# Designing a minibinder against an archaeal PIN domain-containing protein

The target is a PIN domain-containing protein from Archaea.

Target sequence: MGMVMSSQAYIIDPTVLLLYFIGNEDAKTVVENIIEEHAYGYILEPMLVELFQKMVEYFGYTVASSRLEAIKNSNIRLINVDFELIRDAGRIKASNPSMPMVYAYMIALAKKFNATIVTADTRFRVSNINIKIEYINIE

Starting binder sequence: MANGRKIMKFLIRQIAKTNDPEAAKELEALLKESAEIEKKGGNSRKAKKKIRKIERKMNKIVREALKKQ

The two are predicted to dock like this:
């Protein structure tokens, strides 16, 4: 029995990748486990737009482009929005109308992949939905 | 993903420790200035414009500081 599929699976808030690139140790632990294939990592692909924006702002276009390419070529799985995901996220948001749309998408993915959401956003909370959230400390 | 101020505070601490403590001082002053403008001007168009200008200045300083690794 090789690598065990009971390893941790994450829905990655792309801000965690930003924190990894700027040296946050907790983010580094999570990201390196995924890169080294000790955990699975999934990102909702459109969320990379905001990550790229921040990377350009902090690192400049050349470095930001290189890092985005590295993410594309990594074992992090980039998940496209399709109608199934729209329907699932829409149902979550209909039951939680004040929830940001992006949170609803991440919850839908967490259910689909039986995965833990990893984020630095402590406002990302759901009391009536059975999902796991791991918070990265940026204090 | 509205953690921008918290992320900037973390980034300033990193810059102070590893890259450019003088840049970190300048960034702290700019962050404080933007917070004061927000407190005084609230959501006014004038206050938001000033804050955005400060943010662009901070981003430029960050880029220069991170190159010094």
């Amino acid at each position: 029995m090789g690598m065990v599929m009971s390893s941790q699976a994450y829905i990655i808030d792309p801000t965690v990748l930003l924190l990894y690139f700027i040296g946050n140790e907790d983010a580094k632990t999570v990201v390196e486990n995924i890169i080294e294939e000790h955990a699975y990592g999934y990102i909702l692909e459109p969320m990379l737009v905001e990550l790229f924006q921040k990377m350009v702002e902090y690192f400049g276009y050349t470095v930001a482009s290189s890092r985005l390419e590295a993410i594309k070529n990594s074992n992090i799985r980039l998940i496209n929005v399709d109608f199934e995901l729209i329907r699932d996220a829409g149902r979550i948001k209909a039951s939680n109308p004040s929830m940001p749309m992006v949170y609803a998408y991440m919850i839908a993915l967490a259910k689909k992949f039986n995965a833990t959401i990893v984020t630095a956003d402590t406002r990302f909370r759901v009391s009536n939905i059975n999902i796991k959230i791991e918070y990265i400390n940026i204090e | 993903m509205a953690n921008g101020r918290k992320i900037m505070k973390f980034l300033i601490r990193q810059i102070a420790k590893t890259n450019d403590p003088e840049a970190a001082k300048e960034l702290e002053a700019l962050l404080k200035e933007s917070a004061e403008i927000e407190k005084k001007g609230g959501n006014s168009r004038k206050a938001k414009k000033k804050i955005r200008k400060i943010e662009r200045k901070m981003n430029k300083i960050v880029r220069e500081a991170l190159k010094k690794q």

Every structure and outcome here comes from computer prediction, and none was measured in a lab.

## Mutant 1: I7V, F10I, L11A

Three replacements trim the binder's first helix. Ile7 rests on the target's Thr15 and Leu18, Phe10 on its Ile22, Gly23, Asn24 and Ile138, and Leu11 on its Ile22 and Tyr58.

Predicted binding, given these replacements, drops. No reliable pose emerges, perhaps because shrinking three side chains removes too much hydrophobic surface. The starting design remains the running best, and each mutant is built from whichever design holds that place.

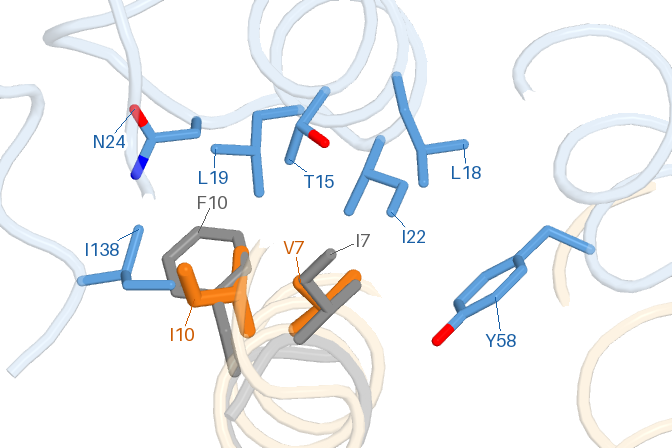
F10I and I7V near the target's Thr15, Leu18, Ile22 and Ile138, with old side chains gray, new ones orange and target residues blue. Here and below, any dashes link polar atoms that lie close in one sampled model; the text goes by what most predictions agree on, which may be fewer bonds.

## Mutant 2: F10M, L66I

Binder Phe10 covers the target's Ile22 to Asn24 and Ile138, while Leu66, in the third helix, leans on target Phe59.

All told, this mutant is predicted to bind far more weakly. Its placement is uncertain, so contacts offer no explanation, though both new residues are still hydrophobic.

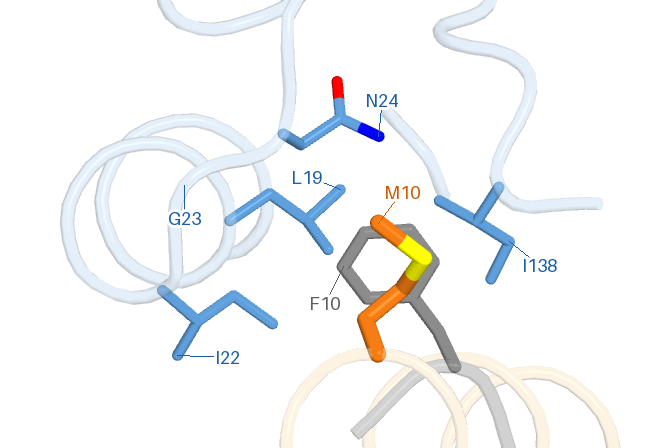
F10M beside the target's Ile22, Gly23, Asn24 and Ile138.

## Mutant 3: A2E, N3D, R63W

In the binder's opening loop, Ala2 grazes target Asp121 and Arg123, and Asn3 lies against Asp121. Binder Arg63 hydrogen-bonds to the backbone of target Glu57 and packs against Tyr58 and Phe59.

Here is the call: predicted binding is sharply down. No dependable pose appears. Target Asp121 may repel the two new acids, and tryptophan may be a poor substitute for arginine's flexible hydrogen-bond donors.

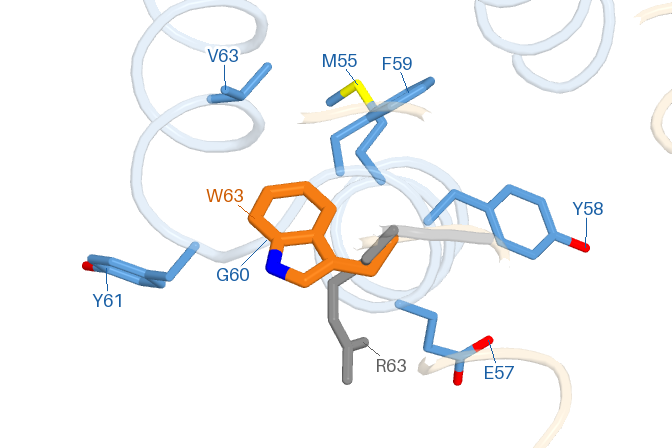
R63W, laid onto the earlier design's pose, near the target's Glu57, Tyr58 and Phe59.

## Mutant 4: F10Q, V62S

Two hydrophobic binder residues turn polar: Phe10, lying over target Ile22 to Asn24 and Ile138, and Val62, touching target Tyr58.

Next to the running best, this mutant is predicted to bind far better, and it takes over. Gln10 packs against target Leu19 and Ile138 and hydrogen-bonds to Asn24, while Ser62 bonds to the backbone of target Tyr58. Binder Arg13 and Gln14 lose their bonds to the target's backbone. Satisfying polar groups beside the hydrophobic patch probably outweighs that loss, though neither replacement can be credited alone.

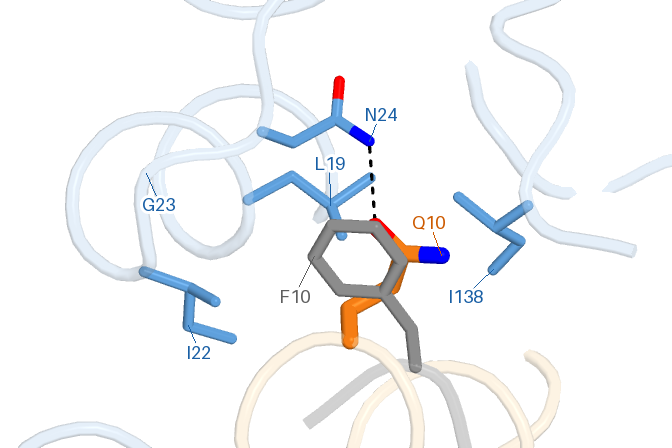
F10Q beside the target's Leu19, Asn24 and Ile138.

## Mutant 5: K6A, R13K, L66A

Binder Lys6 touches target Ile138 and forms a salt bridge with Glu139, which binder Arg13 only brushes. Binder Leu66 meets target Phe59.

Predicted binding, given these replacements, rises, and all three are carried forward. Ala6 and Ala66 still reach target Ile138 and Phe59, while Lys13 has no lasting partner. Binder Leu11, Ser62 and Arg63 gain packing along target Glu57 to Phe59, although Ile7 leaves target Thr15. Smaller side chains may let the helices settle closer, even at the cost of a salt bridge.

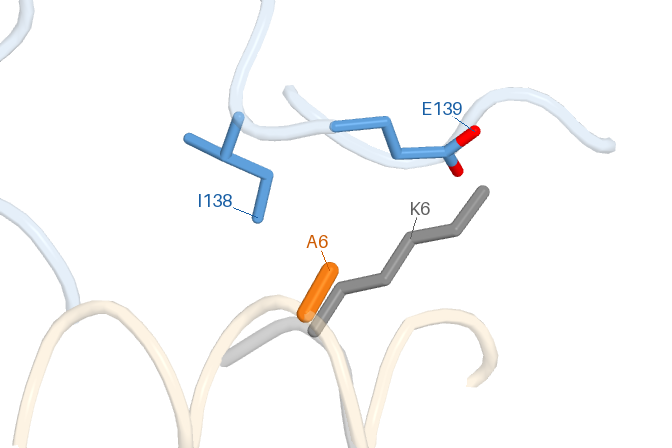
K6A beside the target's Ile138 and Glu139.

## Mutant 6: N19G, A35G, K50E

Binder Asn19 sits in a loop, Ala35 in the second helix and Lys50 in the third. None touches the target consistently.

All told, this mutant is predicted to bind more strongly, and it becomes the running best. The new residues also stay off the target, but binder Ile7 regains target Thr15. Any effect is presumably indirect, and the contacts do not explain it.

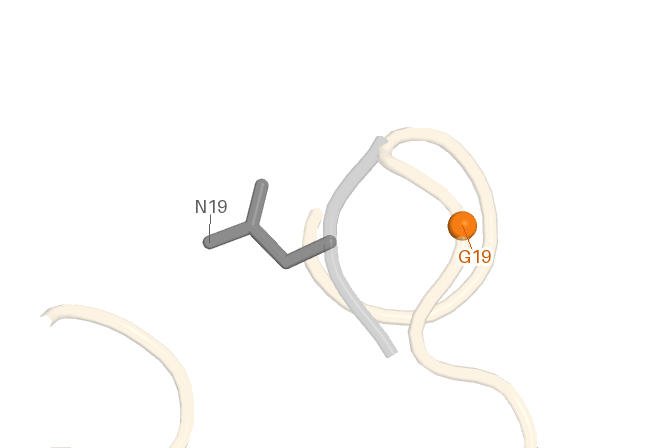
N19G, with no target residue close enough to be drawn.

## Mutant 7: K17D, N59K, R63L

Binder Lys17 skims target Glu25, and Asn59 rests on target Glu57. Binder Arg63 touches target Glu57, Phe59 and Gly60 and hydrogen-bonds to the backbone of Glu57 and Tyr58.

Here is the call: predicted binding is steeply down. Asp17 has no regular contact, Lys59 stays on target Glu57, and Leu63 keeps only target Phe59. Binder Ser62 also loses its hydrogen bond. Leucine's side chain cannot donate one, so unravelling this polar network is a likely cause.

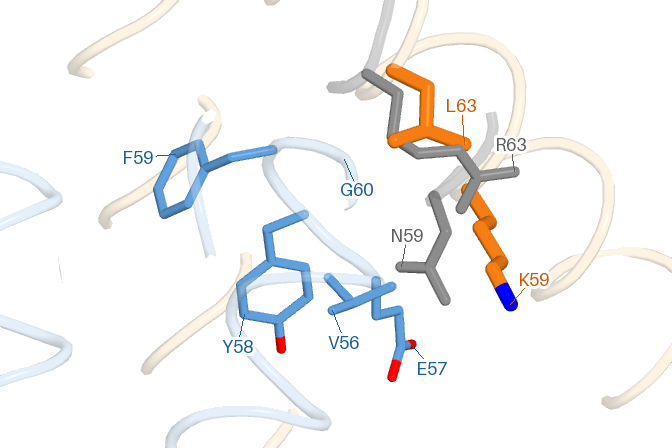
R63L and N59K along the target's Val56 to Gly60.

## Mutant 8: M1F, I7E, M8Y

In the running best, binder Met1 nestles among target Pro14, Thr15, Leu18, Glu50 and Lys54, with its backbone bonded to Glu50. Binder Ile7 touches target Thr15 and Leu18, and Met8 touches target Tyr58.

Next to the running best, this mutant is predicted to bind worse. Phe1 occupies the same pocket, Tyr8 keeps target Tyr58, and Glu7 gains a salt bridge to target Lys54 and a hydrogen bond to Tyr58. However, binder Ala2 and Asn3 let go of target Asp121 and Ala120. The new bonds may not repay the cost of burying a charge beside target Leu18.

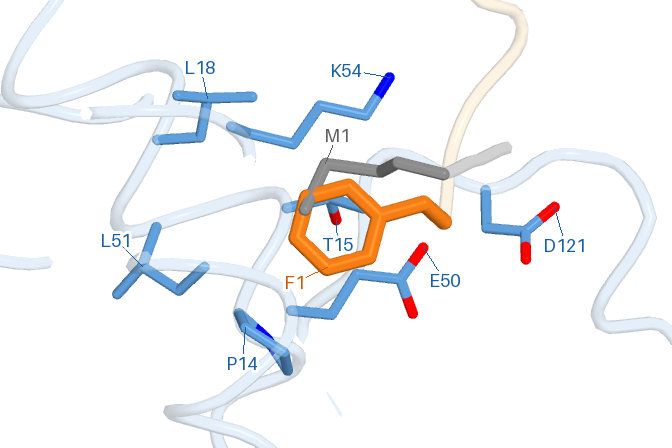
M1F among the target's Pro14, Thr15, Leu18, Glu50 and Lys54.

## Mutant 9: A2D, R63M, A66I

Binder Ala2 sits against target Asp121, Arg63 spans target Glu57 to Gly60, and Ala66 touches target Phe59.

Predicted binding, given these replacements, drops sharply. Asp2 leaves target Asp121, as like charges might, and binder Met1 loses part of its pocket. Ile66 keeps target Phe59. Met63 reaches target Phe59 and Gly60 without hydrogen bonds, suggesting that length alone cannot replace arginine.

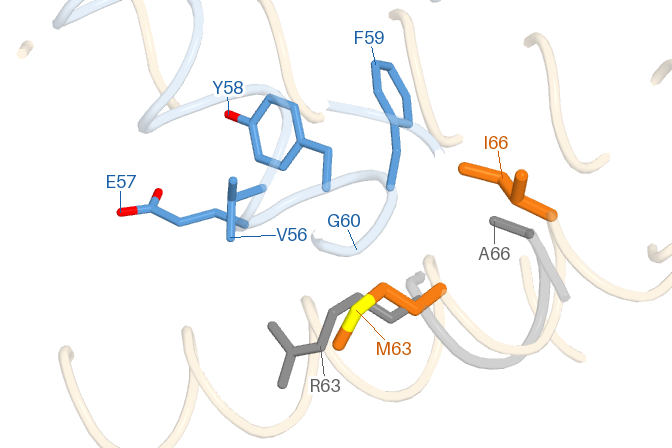
R63M and A66I along the target's Val56 to Gly60.

## Mutant 10: I7K, A66M

Binder Ile7 lies on target Thr15 and Leu18, and Ala66 on target Phe59.

All told, this mutant is expected to bind much more weakly. It has no trustworthy pose. A charge on the target's hydrophobic patch is a plausible cause, as is extra bulk at binder position 66.

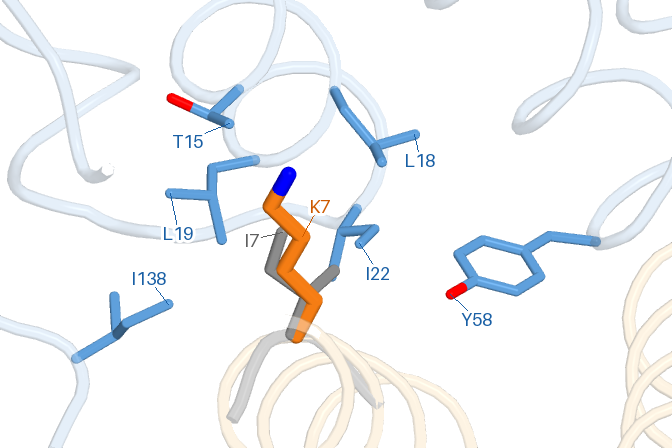
I7K, laid onto the earlier design's pose, near the target's Thr15, Leu18 and Leu19.

## Mutant 11: A2M, A6L, Q14R

Binder Ala2 touches target Asp121, Ala6 touches target Ile138, and Gln14 touches target Ile22.

Here is the call: predicted binding is down. Met2 reaches into the pocket that binder Met1 uses, Leu6 adds target Glu139, and Arg14 keeps target Ile22. Binder Ile7 trades target Thr15 for Tyr58, hinting that the added bulk shifts the first helix.

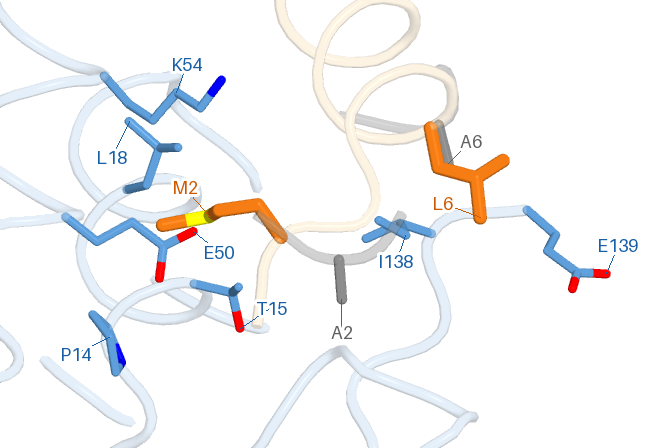
A2M and A6L near the target's Pro14, Leu18, Lys54, Ile138 and Glu139.

## Mutant 12: A2L, A6S, M8L

Binder Ala2, Ala6 and Met8 rest on target Asp121, Ile138 and Tyr58, respectively.

Next to the running best, this mutant is predicted to bind less well. Ser6 and Leu8 keep those partners, but Leu2 moves to target Thr15, and binder Met1 loses target Pro14, Thr15 and Leu18. Leucine may be crowding out its neighbour.

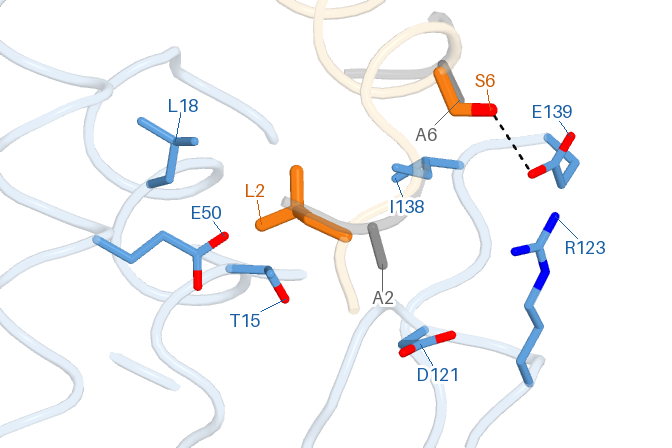
A2L and A6S near the target's Thr15, Asp121 and Ile138.

## Mutant 13: N3Q, Q14S, N59G

Binder Asn3 hydrogen-bonds to the backbone of target Ala120. Binder Gln14 touches target Ile22, and Asn59 touches target Glu57.

Predicted binding, given these replacements, falls steeply. Ser14 gains a bond to the backbone of target Ile22, but Gly59 hardly reaches target Glu57. Gln3 lies on target Asp121 without the old bond, and binder Met1 slips off target Pro14, Thr15 and Leu18. Asparagine's shorter reach may help hold the opening loop in place.

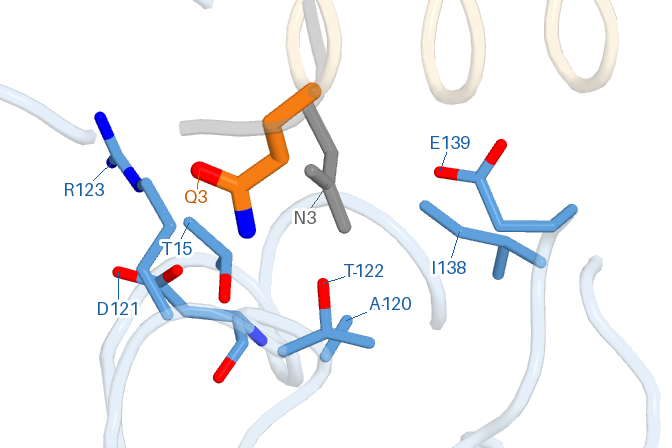
N3Q near the target's Ala120 to Arg123.

## Mutant 14: Q14R, A29P, S62V

Binder Gln14 touches target Ile22, Ala29 lies away from the target in the second helix, and Ser62 bonds to the backbone of target Tyr58.

All told, this mutant is predicted to bind far more weakly. Arg14 adds a bond to the backbone of target Ile22, Val62 meets target Tyr58 without one, and binder Met1 partly leaves its pocket. This fits a useful role for serine, but Pro29, still off the target, could also distort its helix.

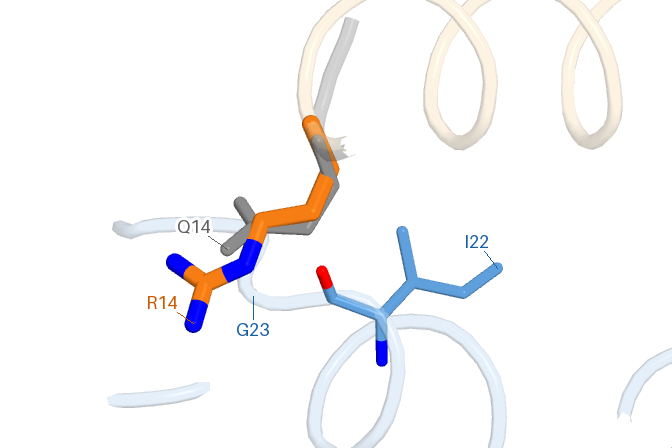
Q14R beside the target's Ile22 and Gly23.

## Mutant 15: M1F, I7L, Q10M

Binder Met1 fills the pocket around target Pro14, and Ile7 touches target Thr15 and Leu18. Binder Gln10 meets target Leu19 and Ile138 and bonds to Asn24.

Here is the call: predicted binding is far down. Phe1 misses target Leu18 and Lys54, Leu7 swaps target Thr15 for Leu19, and Met10 retains only target Ile138. The lost bond to target Asn24 probably matters, and binder Ala2 and Asn3 again release their partners when phenylalanine precedes them.

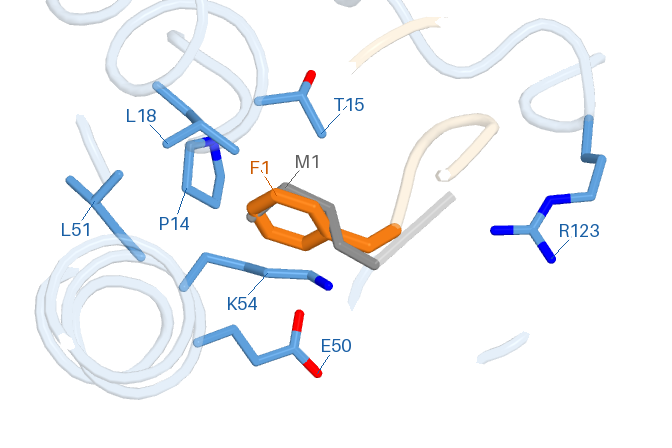
M1F among the target's Pro14, Thr15, Glu50 and Arg123.

## Mutant 16: Q10H, N59K, R63H

Binder Gln10 bridges target Leu19, Asn24 and Ile138. Binder Asn59 touches target Glu57, and Arg63 runs along target Glu57 to Gly60.

Next to the running best, this mutant is predicted to bind far worse. His10 bonds to target Asn24 but loses Leu19 and Ile138. His63 bonds to the backbone of target Val56, Glu57 and Gly60, while Lys59 scarcely meets target Glu57. Hydrogen bonds apparently do not suffice without the packing of the longer side chains.

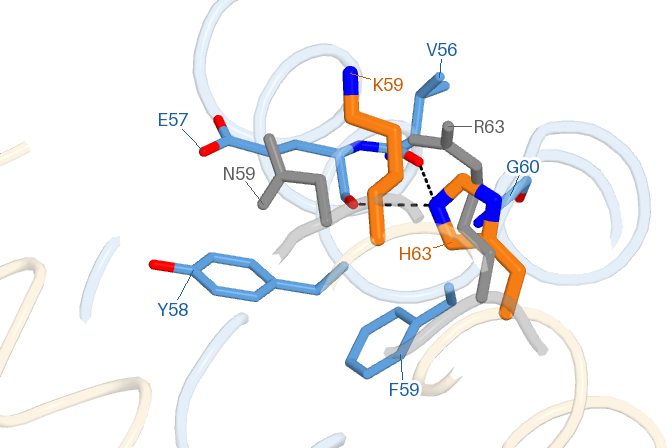
R63H and N59K along the target's Val56 to Gly60.

## Mutant 17: A2S, A6F

Binder Ala2 touches target Asp121, and Ala6 touches target Ile138.

Predicted binding, given these replacements, drops greatly. Ser2 only grazes target Arg123, Phe6 moves to target Leu19 and Asn137, and binder Met1 loses target Pro14, Thr15 and Leu18. The ring may be too large for alanine's place and push the first helix aside.

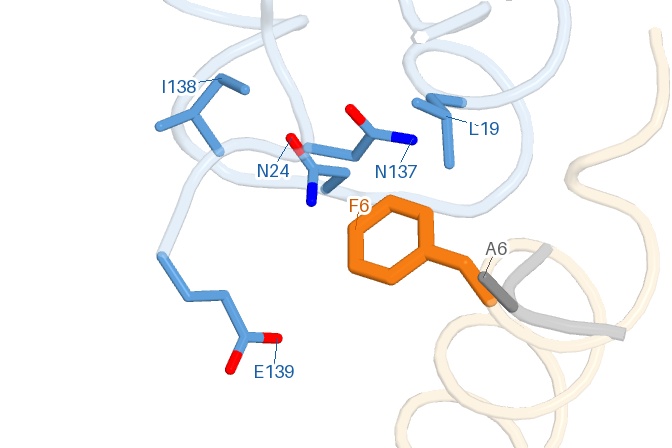
A6F near the target's Leu19, Asn137 and Ile138.

## Mutant 18: M8V, L11F, N59E

Binder Met8 rests on target Tyr58, Leu11 on target Ile22, Tyr58 and Phe59, and Asn59 on target Glu57.

All told, this mutant is predicted to bind much more weakly. Val8 and Phe11 keep the same partners, but Glu59 brings a negative charge close to target Glu57. Repulsion may explain why binder Ser62 and Arg63 lose their bonds to the backbone of target Tyr58 and Glu57, respectively.

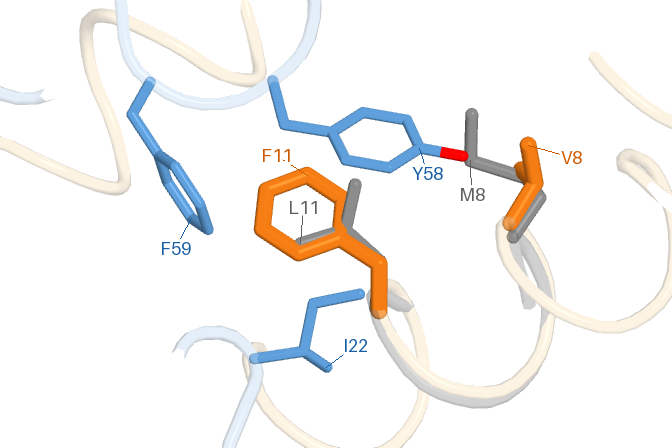
L11F and M8V against the target's Ile22, Tyr58 and Phe59.

## Mutant 19: Q10H, L11H, R63E

Binder Gln10 meets target Leu19, Asn24 and Ile138. Binder Leu11 sits among target Ile22, Tyr58 and Phe59, and Arg63 bonds to the backbone of target Glu57 and Tyr58.

Here is the call: predicted binding is heavily down. No convincing pose is found. Histidine probably suits leucine's hydrophobic site poorly, and glutamate puts an acid beside target Glu57 in place of arginine's donors.

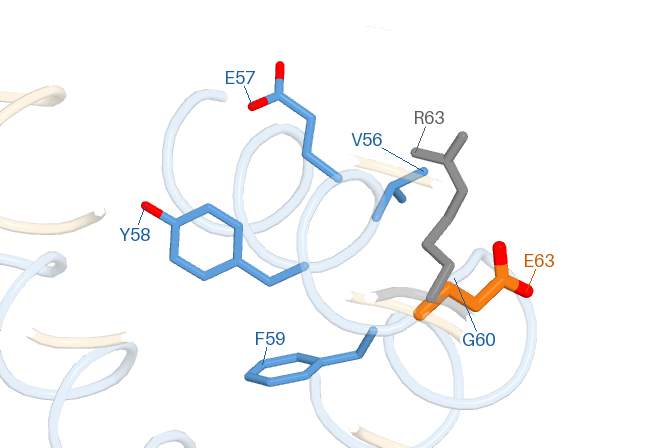
R63E near the target's Val56 to Gly60.

## The best design

Mutant 6 is the best overall, carrying K6A, F10Q, R13K, N19G, A35G, K50E, V62S and L66A. It is predicted to bind far better than the starting design, and its modelled interface is confident.

Final sequence: MANGRAIMKQLIKQIAKTGDPEAAKELEALLKESGEIEKKGGNSRKAKKEIRKIERKMNKISREAAKKQ

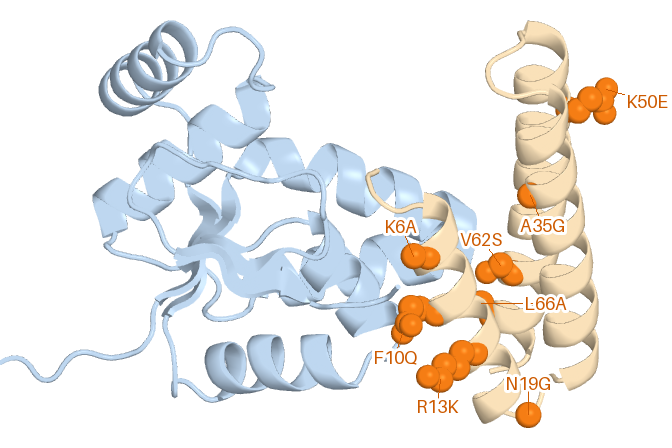
The whole final complex, with the target pale blue, the binder pale orange and the side chains that differ from the start as orange spheres.

## What this target wants from a binder

Because replacements always came in groups, preferences at single positions are inferences. The predictions favor a hydrophobic centre, with binder Ile7 on target Thr15 and Leu18, Met8 on target Tyr58, and Leu11 among target Ile22, Tyr58 and Phe59. Binder Met1 fills the pocket by target Pro14, apparently helped by a small Ala2 and by Asn3 bonding to target Ala120.

Around that centre, they favor polar side chains that also pack: binder Gln10 at target Asn24, Gln14 at target Ile22, and Asn59, Ser62 and Arg63 along target Glu57 to Gly60. Alanine is favored at binder positions 6 and 66, facing target Ile138 and Phe59.

The predictions argue against bulk at binder positions 2, 6 and 66, charge at position 7, and acids facing target Glu57 or Asp121. They also favor keeping binder Arg63, since every mutant that replaces it is predicted to bind far more weakly.